# Fitting a helical minibinder to a patatin family protein

Let us begin with a tryptophan. It sits on a loop of our target, right after a proline, and carries the largest side chain a protein has to offer. The target is a patatin family protein from Limosilactobacillus, or possibly one domain of it.

Here is the target sequence: MTKSNDKIQKEIKELRSDFYIYSSLIILTIAGFCLRNMIPWSWLKAIINFLFIGSVFELGRSIDKYLKLRKQLK

And here is our starting minibinder, 90 residues long: SPEEEDEAMIEELKSFIAILEKKLAKLKSGGSLSRSERKEFALAAFALLILAAAVENNPNPELHKKFDELGKKMLKVMAEIAEQIAAADQ

In silico complex, binder last:
């Protein structure tokens, strides 16, 4: 493999880690939305909203990067 | 002891807020958050949700008051971080 391919493979491994972290956080925040009537802390509900939106954004960015890097491997 | 456990919960929340304040200061000075820093924030968010559940199950009303006070501060810091990120995107 070339040095360029080694860098791309390392970046794909890191994107896979990002995918798992942000997907897990999305699932957790969806659970928080489903249980929001049981949460006594209004500030925590707002924080859950921030985490959900941020996680969706970062997951989308990770997928876009992955697709671009995959084209470079060809 | 119960009191030592309650104080540990508060110190953990204070430590998290301090980390967020450092990130906010970095953003205000024109810096950006790295991928590693964003991952650290996401992992700290998991820890916060676990901590919130533990505090709700604790009957100590002084703990609830302190946690609510610090939680409102944390929300304000997070909102300011979001504003800085949005401004940089323009």
């Amino acid at each position: 493999m070339t040095k360029s391919n080694d860098k791309i493979q390392k970046e794909i491994k890191e994107l896979r880690s990002d995918f798992y972290i942000y997907s897990s956080l999305i699932i957790l925040t969806i659970a928080g939305f489903c249980l929001r009537n049981m949460i006594p802390w209004s500030w925590l509900k707002a924080i859950i909203n921030f985490l959900f939106i941020g996680s969706v954004f970062e997951l989308g960015r990770s997928i876009d990067k992955y697709l671009k890097l995959r084209k470079q491997l060809k | 002891s119960p009191e030592e456990e309650d104080e540990a919960m508060i110190e953990e929340l204070k430590s998290f807020i301090a980390i967020l304040e450092k990130k906010l200061a970095k953003l205000k000075s024109g810096g950006s958050l790295s991928r590693s820093e964003r991952k650290e924030f996401a992992l700290a968010a998991f820890a916060l949700l676990i901590l919130a559940a533990a505090v709700e199950n604790n009957p100590n009303p002084e703990l609830h008051k302190k946690f609510d006070e610090l939680g409102k501060k944390m929300l304000k810091v997070m909102a300011e971080i979001a504003e800085q990120i949005a401004a940089a995107d323009q």

Every structure and binding effect we discuss, however believable, is computed rather than measured. At each step we mutate the current lead, the best design so far, and compare the variant with it. At the outset, the binder cannot be placed on the target with any confidence.

## Arg35Lys

We start with Arg35Lys, in the binder's second helix, and predicted binding is unchanged. One long, positively charged side chain replaces another. Neither version settles into a reliable position, so we have no contacts to compare, and the starting design remains the current lead.

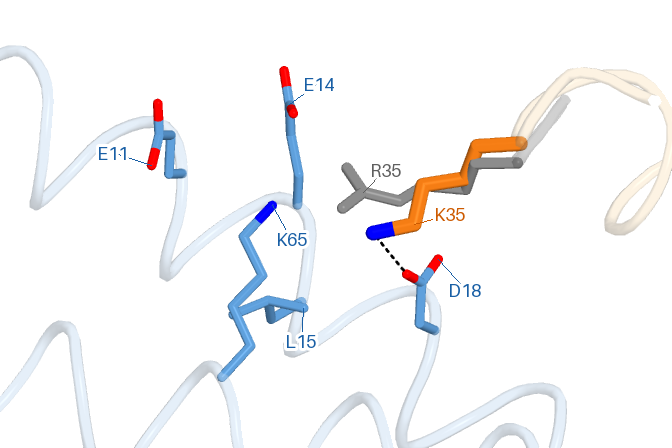
Arg35Lys is shown with the old side chain in gray, the new one in orange, and target residues, including Glu14, Asp18 and Lys65, in blue. Dashes in these pictures mark polar contacts in a single prediction; some don't hold up in repeat predictions, and the text doesn't count them.

## Leu49Tyr

Leu49Tyr, further along the same helix, makes no real difference to predicted binding. Tyrosine brings an aromatic ring and a hydroxyl group, but the binder's placement stays uncertain, and we cannot say what either would meet. We keep the leucine.

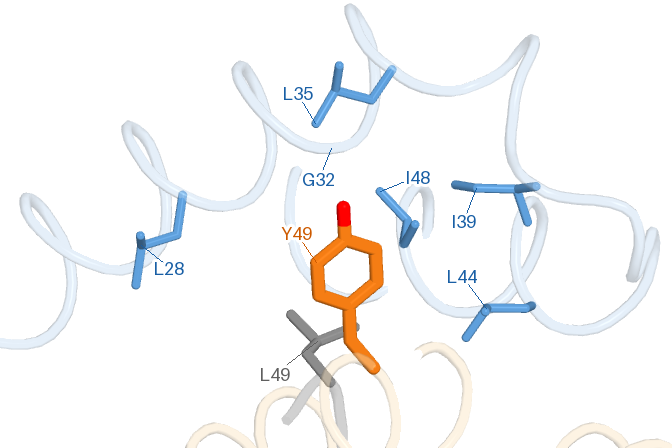
Leu49Tyr is shown with target residues including Leu28, Leu44 and Ile48.

## Met78Ile

With Met78Ile, in the third helix, the binder is predicted to bind more tightly. It now takes up a definite position, in which its Ile78 rests against the target's Ile47 and Phe50. Methionine is long and flexible, while isoleucine is compact and branched, and that firmer shape may suit this hydrophobic patch. We lack a trustworthy view of the methionine to check the idea. This variant becomes the current lead.

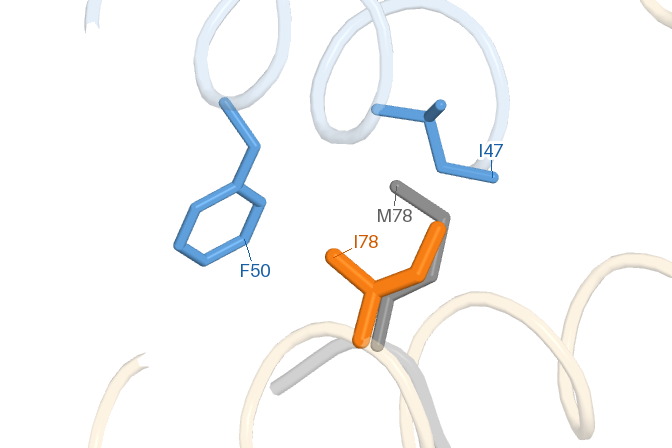
Met78Ile is shown with the target's Ile47 and Phe50.

## Val55Ile and Gly71Met

This step pairs Val55Ile in the second helix with Gly71Met in the third, and predicted binding is reduced. In the current lead, Val55 lies against the target's Trp41, our loop tryptophan, while Gly71 just grazes the target's Trp43 and Ile47. With both enlarged, the binder no longer docks reliably. Crowding is a reasonable guess, though this step cannot tell us which mutation is responsible. Neither is kept.

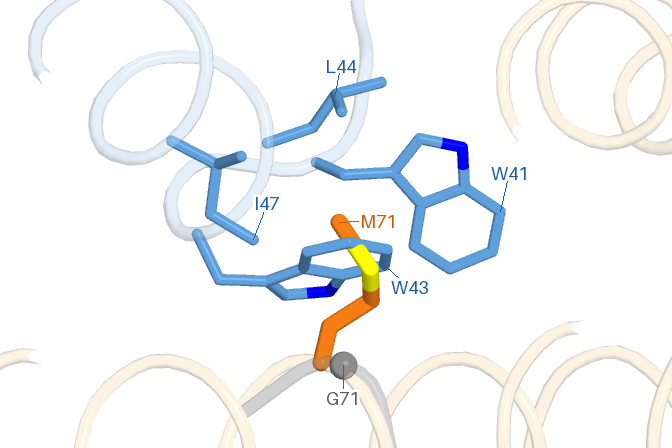
Gly71Met is shown with the variant laid onto the earlier design's pose, beside the target's Trp41, Trp43, Leu44 and Ile47.

## Glu56Leu

Glu56Leu, in the second helix, improves predicted binding. The glutamate leans on the target's Pro40, whereas the leucine reaches both Pro40 and Trp41. These rings offer a largely nonpolar surface, which probably welcomes a hydrocarbon more than a charged carboxylate. The gain comes even though the binder's Arg35 loses a salt bridge to the target's Glu11. We carry Leu56 forward along with Ile78.

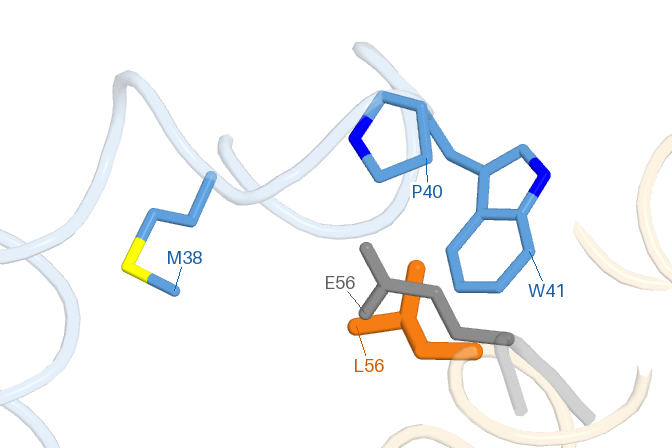
Glu56Leu is shown with the target's Met38, Pro40 and Trp41.

## Leu49Met

Back at binder position 49, Leu49Met is predicted to bind about as tightly as the current lead. Leucine touches the target's Leu28, and methionine extends that reach to Leu44 and Ile48. The salt bridge from the binder's Arg35 to the target's Glu11 also returns. So added contacts need not bring a benefit, and here they do not explain the result. Leu49 stays.

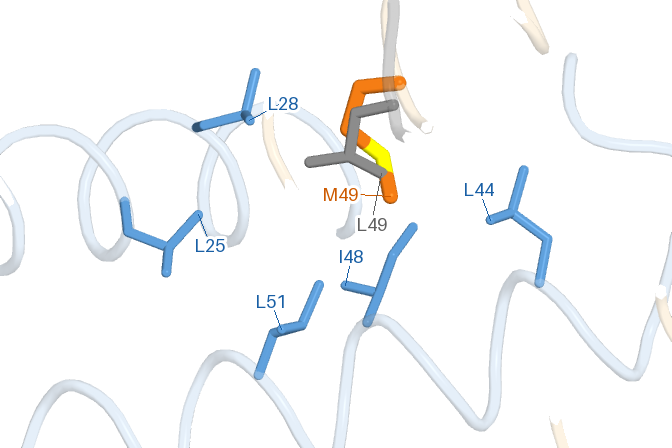
Leu49Met is shown with target residues including Leu28, Leu44 and Ile48.

## Phe67Leu

Phe67Leu, in the third helix, gives a variant predicted to bind more weakly. Both side chains contact the target's Trp41 and Trp43, but a broad aromatic ring may fit those tryptophans better than leucine does.

The second helix also shifts its contacts. Among the changes, the binder's Ala42 and Ala45 let go of the target's Tyr22 and Leu25, while its Phe46 and Leu49 pick up the target's Leu51 and Leu44. The cost may therefore be spread across the interface. We retain Phe67.

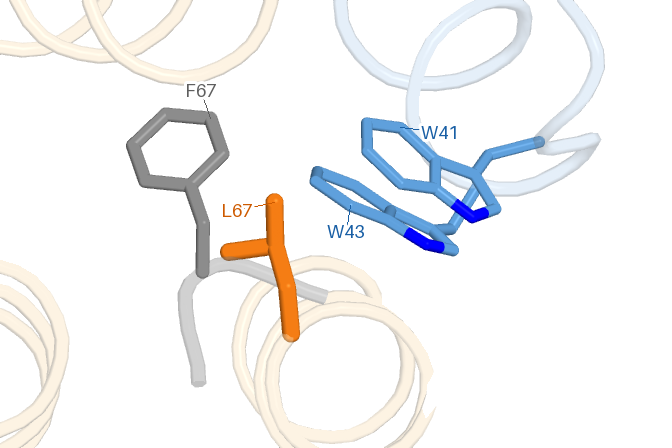
Phe67Leu is shown with the target's Trp41 and Trp43.

## Arg35Trp

Next comes Arg35Trp, and predicted binding is reduced. The binder's arginine forms salt bridges with the target's Glu14 and Asp18, although it also sits near the positive charge of the target's Lys65. Tryptophan lies against Asp18 and hydrogen bonds to it, but it is neutral. Losing the attraction to this acidic patch seems to outweigh any relief from repulsion, and we stay with arginine.

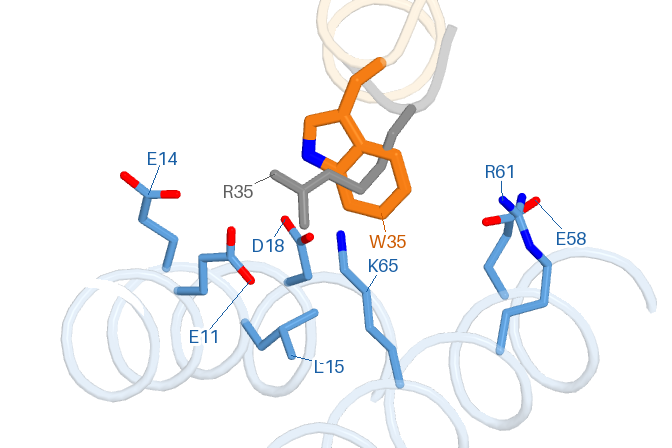
Arg35Trp is shown with target residues including Glu14, Asp18 and Lys65.

## Val55Trp

With Val55Trp, the design is predicted to bind far more weakly. Valine sits against the target's Trp41, and once tryptophan takes its place, the complex has no dependable arrangement. The likely reading is that there is little spare room beside the target's loop. That would fit the earlier variant containing Val55Ile, too. The current lead keeps Val55.

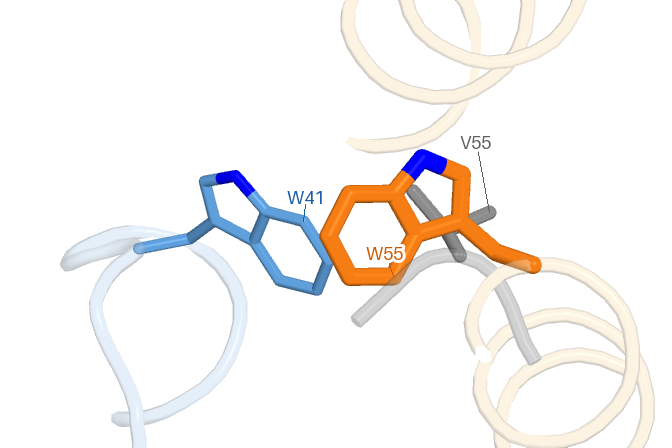
Val55Trp is shown with the target's Trp41.

## Lys39Asn

Lys39Asn, in the second helix, leaves predicted binding essentially where it was. Lysine makes a salt bridge with the target's Asp18 and lies along Ile21. Asparagine instead hydrogen bonds to the target's Asp18 and Tyr22.

Nearby, the binder's Arg35 loses its bridge to the target's Glu14 but escapes the repulsion of Lys65, and the binder's Ala42 leaves the target's Tyr22. These gains and losses may roughly cancel. The mutation is not carried forward.

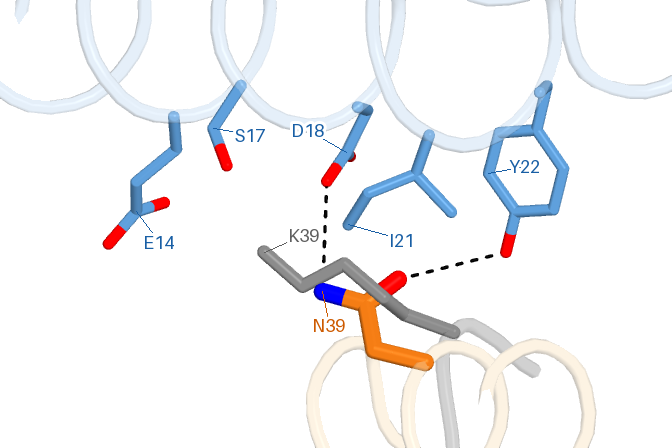
Lys39Asn is shown with target residues including Asp18, Ile21 and Tyr22.

## Gly71Phe

Now consider Gly71Phe, for which predicted binding is sharply reduced. Glycine has no side chain and only brushes the target's Trp43 and Ile47. You might read that as a gap to fill, yet with phenylalanine the binder loses its well-defined placement, just as it does in the variant containing Gly71Met. Glycine's small size probably lets the third helix approach the target closely, and we keep it.

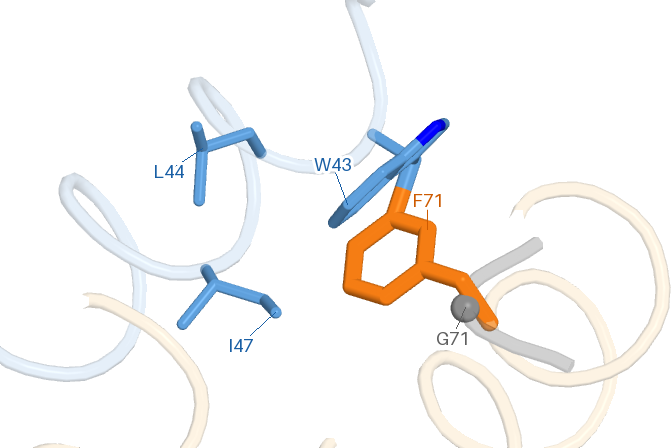
Gly71Phe is shown with the target's Trp43, Leu44 and Ile47.

## Phe46Ile

Phe46Ile, in the middle of the second helix, is predicted to bind far more tightly. Phenylalanine contacts the target's Ser24, Leu25 and Leu28. Isoleucine keeps the leucines and gives up the polar serine.

Further along, the binder's Leu49 now reaches the target's Leu51, and its Ala52 meets the target's Leu44. We can infer that the smaller, branched side chain lets the whole helix settle more snugly onto this aliphatic surface. Ile46 joins Leu56 and Ile78 in the current lead.

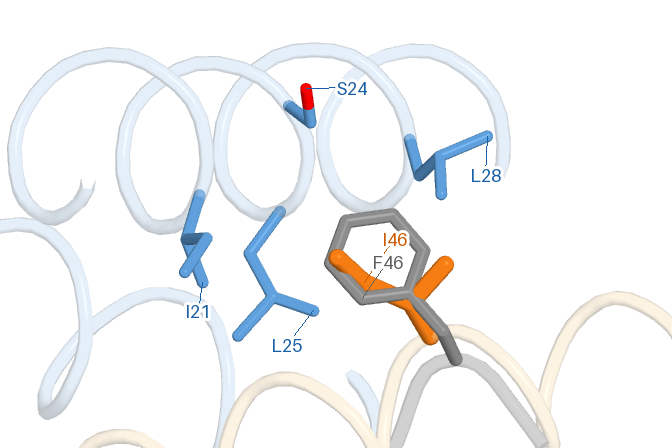
Phe46Ile is shown with the target's Ile21, Ser24, Leu25 and Leu28.

## Ala45Gly

One position earlier, Ala45Gly leaves predicted binding unchanged. Alanine's methyl group rests on the target's Leu25 and Leu51, which glycine hardly reaches. The binder's Leu48 and Leu49 gain contact with the target's Ile47 and Ile48, while its Phe41, Ala52 and Met74 part from the target's Leu51, Leu44 and Trp43. Packing appears to be redistributed with no net benefit, so the current lead stands.

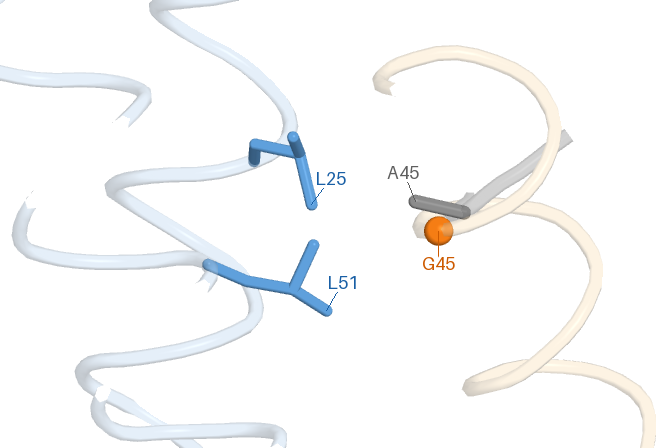
Ala45Gly is shown with the target's Leu25 and Leu51.

## Leu13Met

Moving to the first helix, we try Leu13Met, and predicted binding is about the same. Leucine has no lasting contact with the target, whereas methionine reaches the target's Trp43. Meanwhile the binder's Met74 loses touch with that tryptophan, so one contact may simply replace another. We leave Leu13 in place.

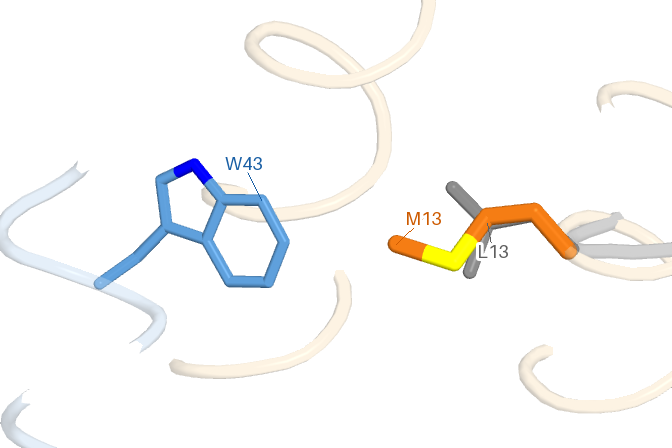
Leu13Met is shown with the target's Trp43.

## Leu56Pro and Asp68Glu

Together, Leu56Pro and Asp68Glu greatly reduce predicted binding. In the second helix, proline keeps leucine's contact with the target's Trp41 but loses Pro40. In the third, aspartate sits against the target's Trp41 and hydrogen bonds to Trp43, while the longer glutamate merely skims Trp43. The binder's Met74 also comes away from that residue.

Proline can distort a helix, and an extra methylene can spoil hydrogen bond geometry. Either or both could be responsible, and we take neither forward.

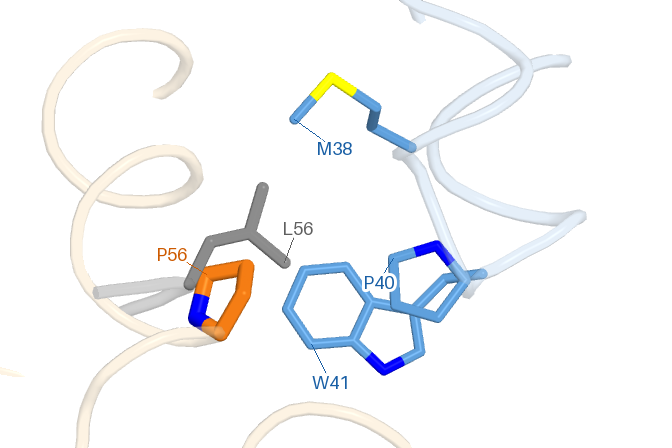
Leu56Pro is shown with the target's Met38, Pro40 and Trp41.

## Phe16Leu and Ala45Gly

Combining Phe16Leu with Ala45Gly gives a design predicted to bind more tightly. Binder position 16, in the first helix, makes no persistent target contact with either side chain. Gly45 again only grazes the target's Leu25 and Leu51. The surrounding contacts shift much as they do with Ala45Gly alone, except that the binder's Leu48 also meets the target's Leu44.

Because Ala45Gly alone is neutral, the gain seems to need Phe16Leu, either by itself or in concert with the glycine. Perhaps it adjusts packing among the binder's own helices, but the contacts do not settle this. Both mutations enter the current lead.

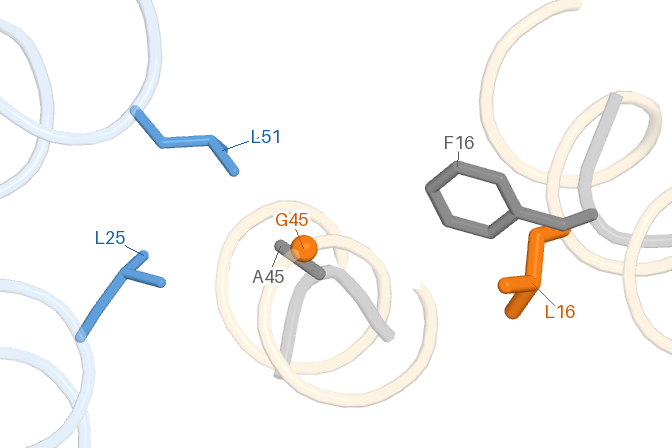
The variant with Ala45Gly and Phe16Leu is shown with the target's Leu25 and Leu51.

## Gly45Val and Phe67Ala

With Gly45Val and Phe67Ala, the binder is predicted to bind much more weakly. Valine presses on the target's Leu51 but loses glycine's light touch on Leu25. Alanine keeps phenylalanine's contact with the target's Trp41 and loses Trp43.

Elsewhere, the binder's Ala42, Leu43 and Ile46 separate from the target's Tyr22, Ile21 and Leu28. Its Ala52 regains the target's Leu44, and its Asp89 forms a salt bridge with the target's Arg61, apparently without compensating. Valine may push the second helix aside while alanine leaves a hollow by the tryptophans, but we cannot separate the effects. Both are dropped.

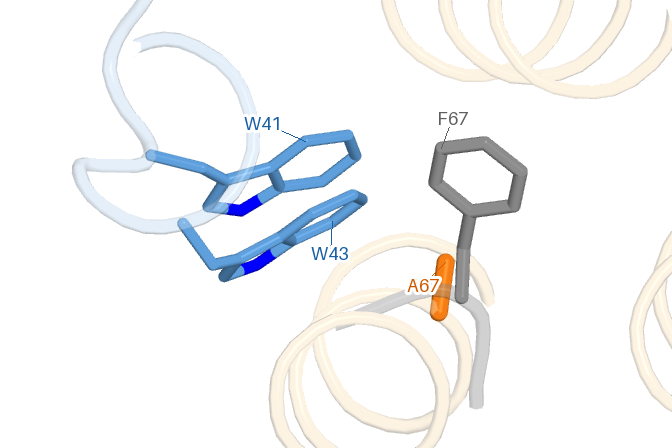
Phe67Ala is shown with the target's Trp41 and Trp43.

## Lys72Met

For Lys72Met, in the third helix, predicted binding is unchanged. Both side chains lie against the target's Trp43, which suggests that this contact uses lysine's hydrocarbon stem and has little need of its charge. The current lead keeps Lys72.

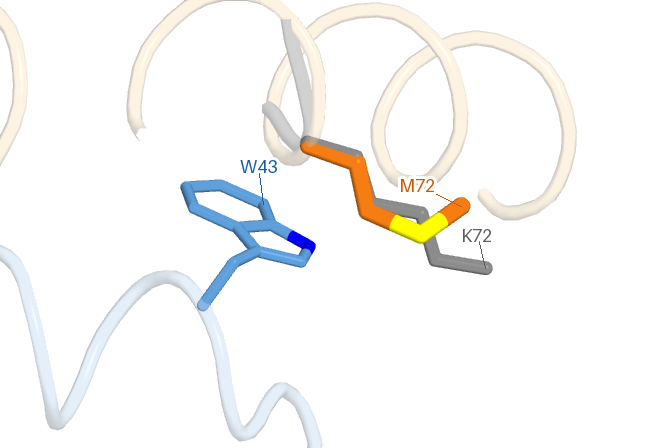
Lys72Met is shown with the target's Trp43.

## Phe16Leu, Ala45Gly, Phe46Ile, Glu56Leu and Met78Ile together

Our best design carries these five mutations. It is predicted to bind far more tightly than the starting design, and its interface is modelled with confidence.

Here is its sequence: SPEEEDEAMIEELKSLIAILEKKLAKLKSGGSLSRSERKEFALAGIALLILAAAVLNNPNPELHKKFDELGKKMLKVIAEIAEQIAAADQ

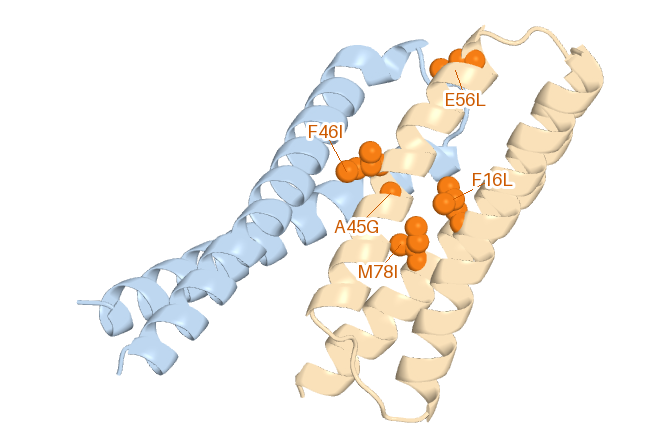
The whole final complex is shown with the target in pale blue, the binder in pale orange, and the side chains that differ from the start as orange spheres.

So what does this target want from a binder? Along its hydrophobic helices, the predictions favor medium-sized aliphatic side chains. The binder's Ile46 covers the target's Leu25 and Leu28, and its Leu48 and Leu49 extend that surface across the target's Leu44, Ile47, Ile48 and Leu51. From the third helix, the binder's Leu75 and Ile78 meet the target's Ile47 and Phe50.

Around the target's Pro40, Trp41 and Trp43, the predictions favor a close match of shapes. The binder supplies a compact Val55, a nonpolar Leu56 and an aromatic Phe67, with Asp68 providing a hydrogen bond and Gly71 leaving room. At the charged end of the site, they favor the binder's positive Arg35 facing the target's Asp18. Binder position 39 serves that aspartate with either lysine or asparagine, and the binder's Arg38, which we never vary, pairs with the target's Glu58.

The predictions argue against bulky side chains at binder positions 55 and 71, against giving up the ring at 67, and against trading the charge at 35 for tryptophan. Proline at 56, glutamate at 68 and valine at 45 also deserve caution, although each appears only alongside another mutation. Overall, the predictions favor side chains that cover the target's nonpolar surface while leaving the binder's second and third helices room to lie close against it.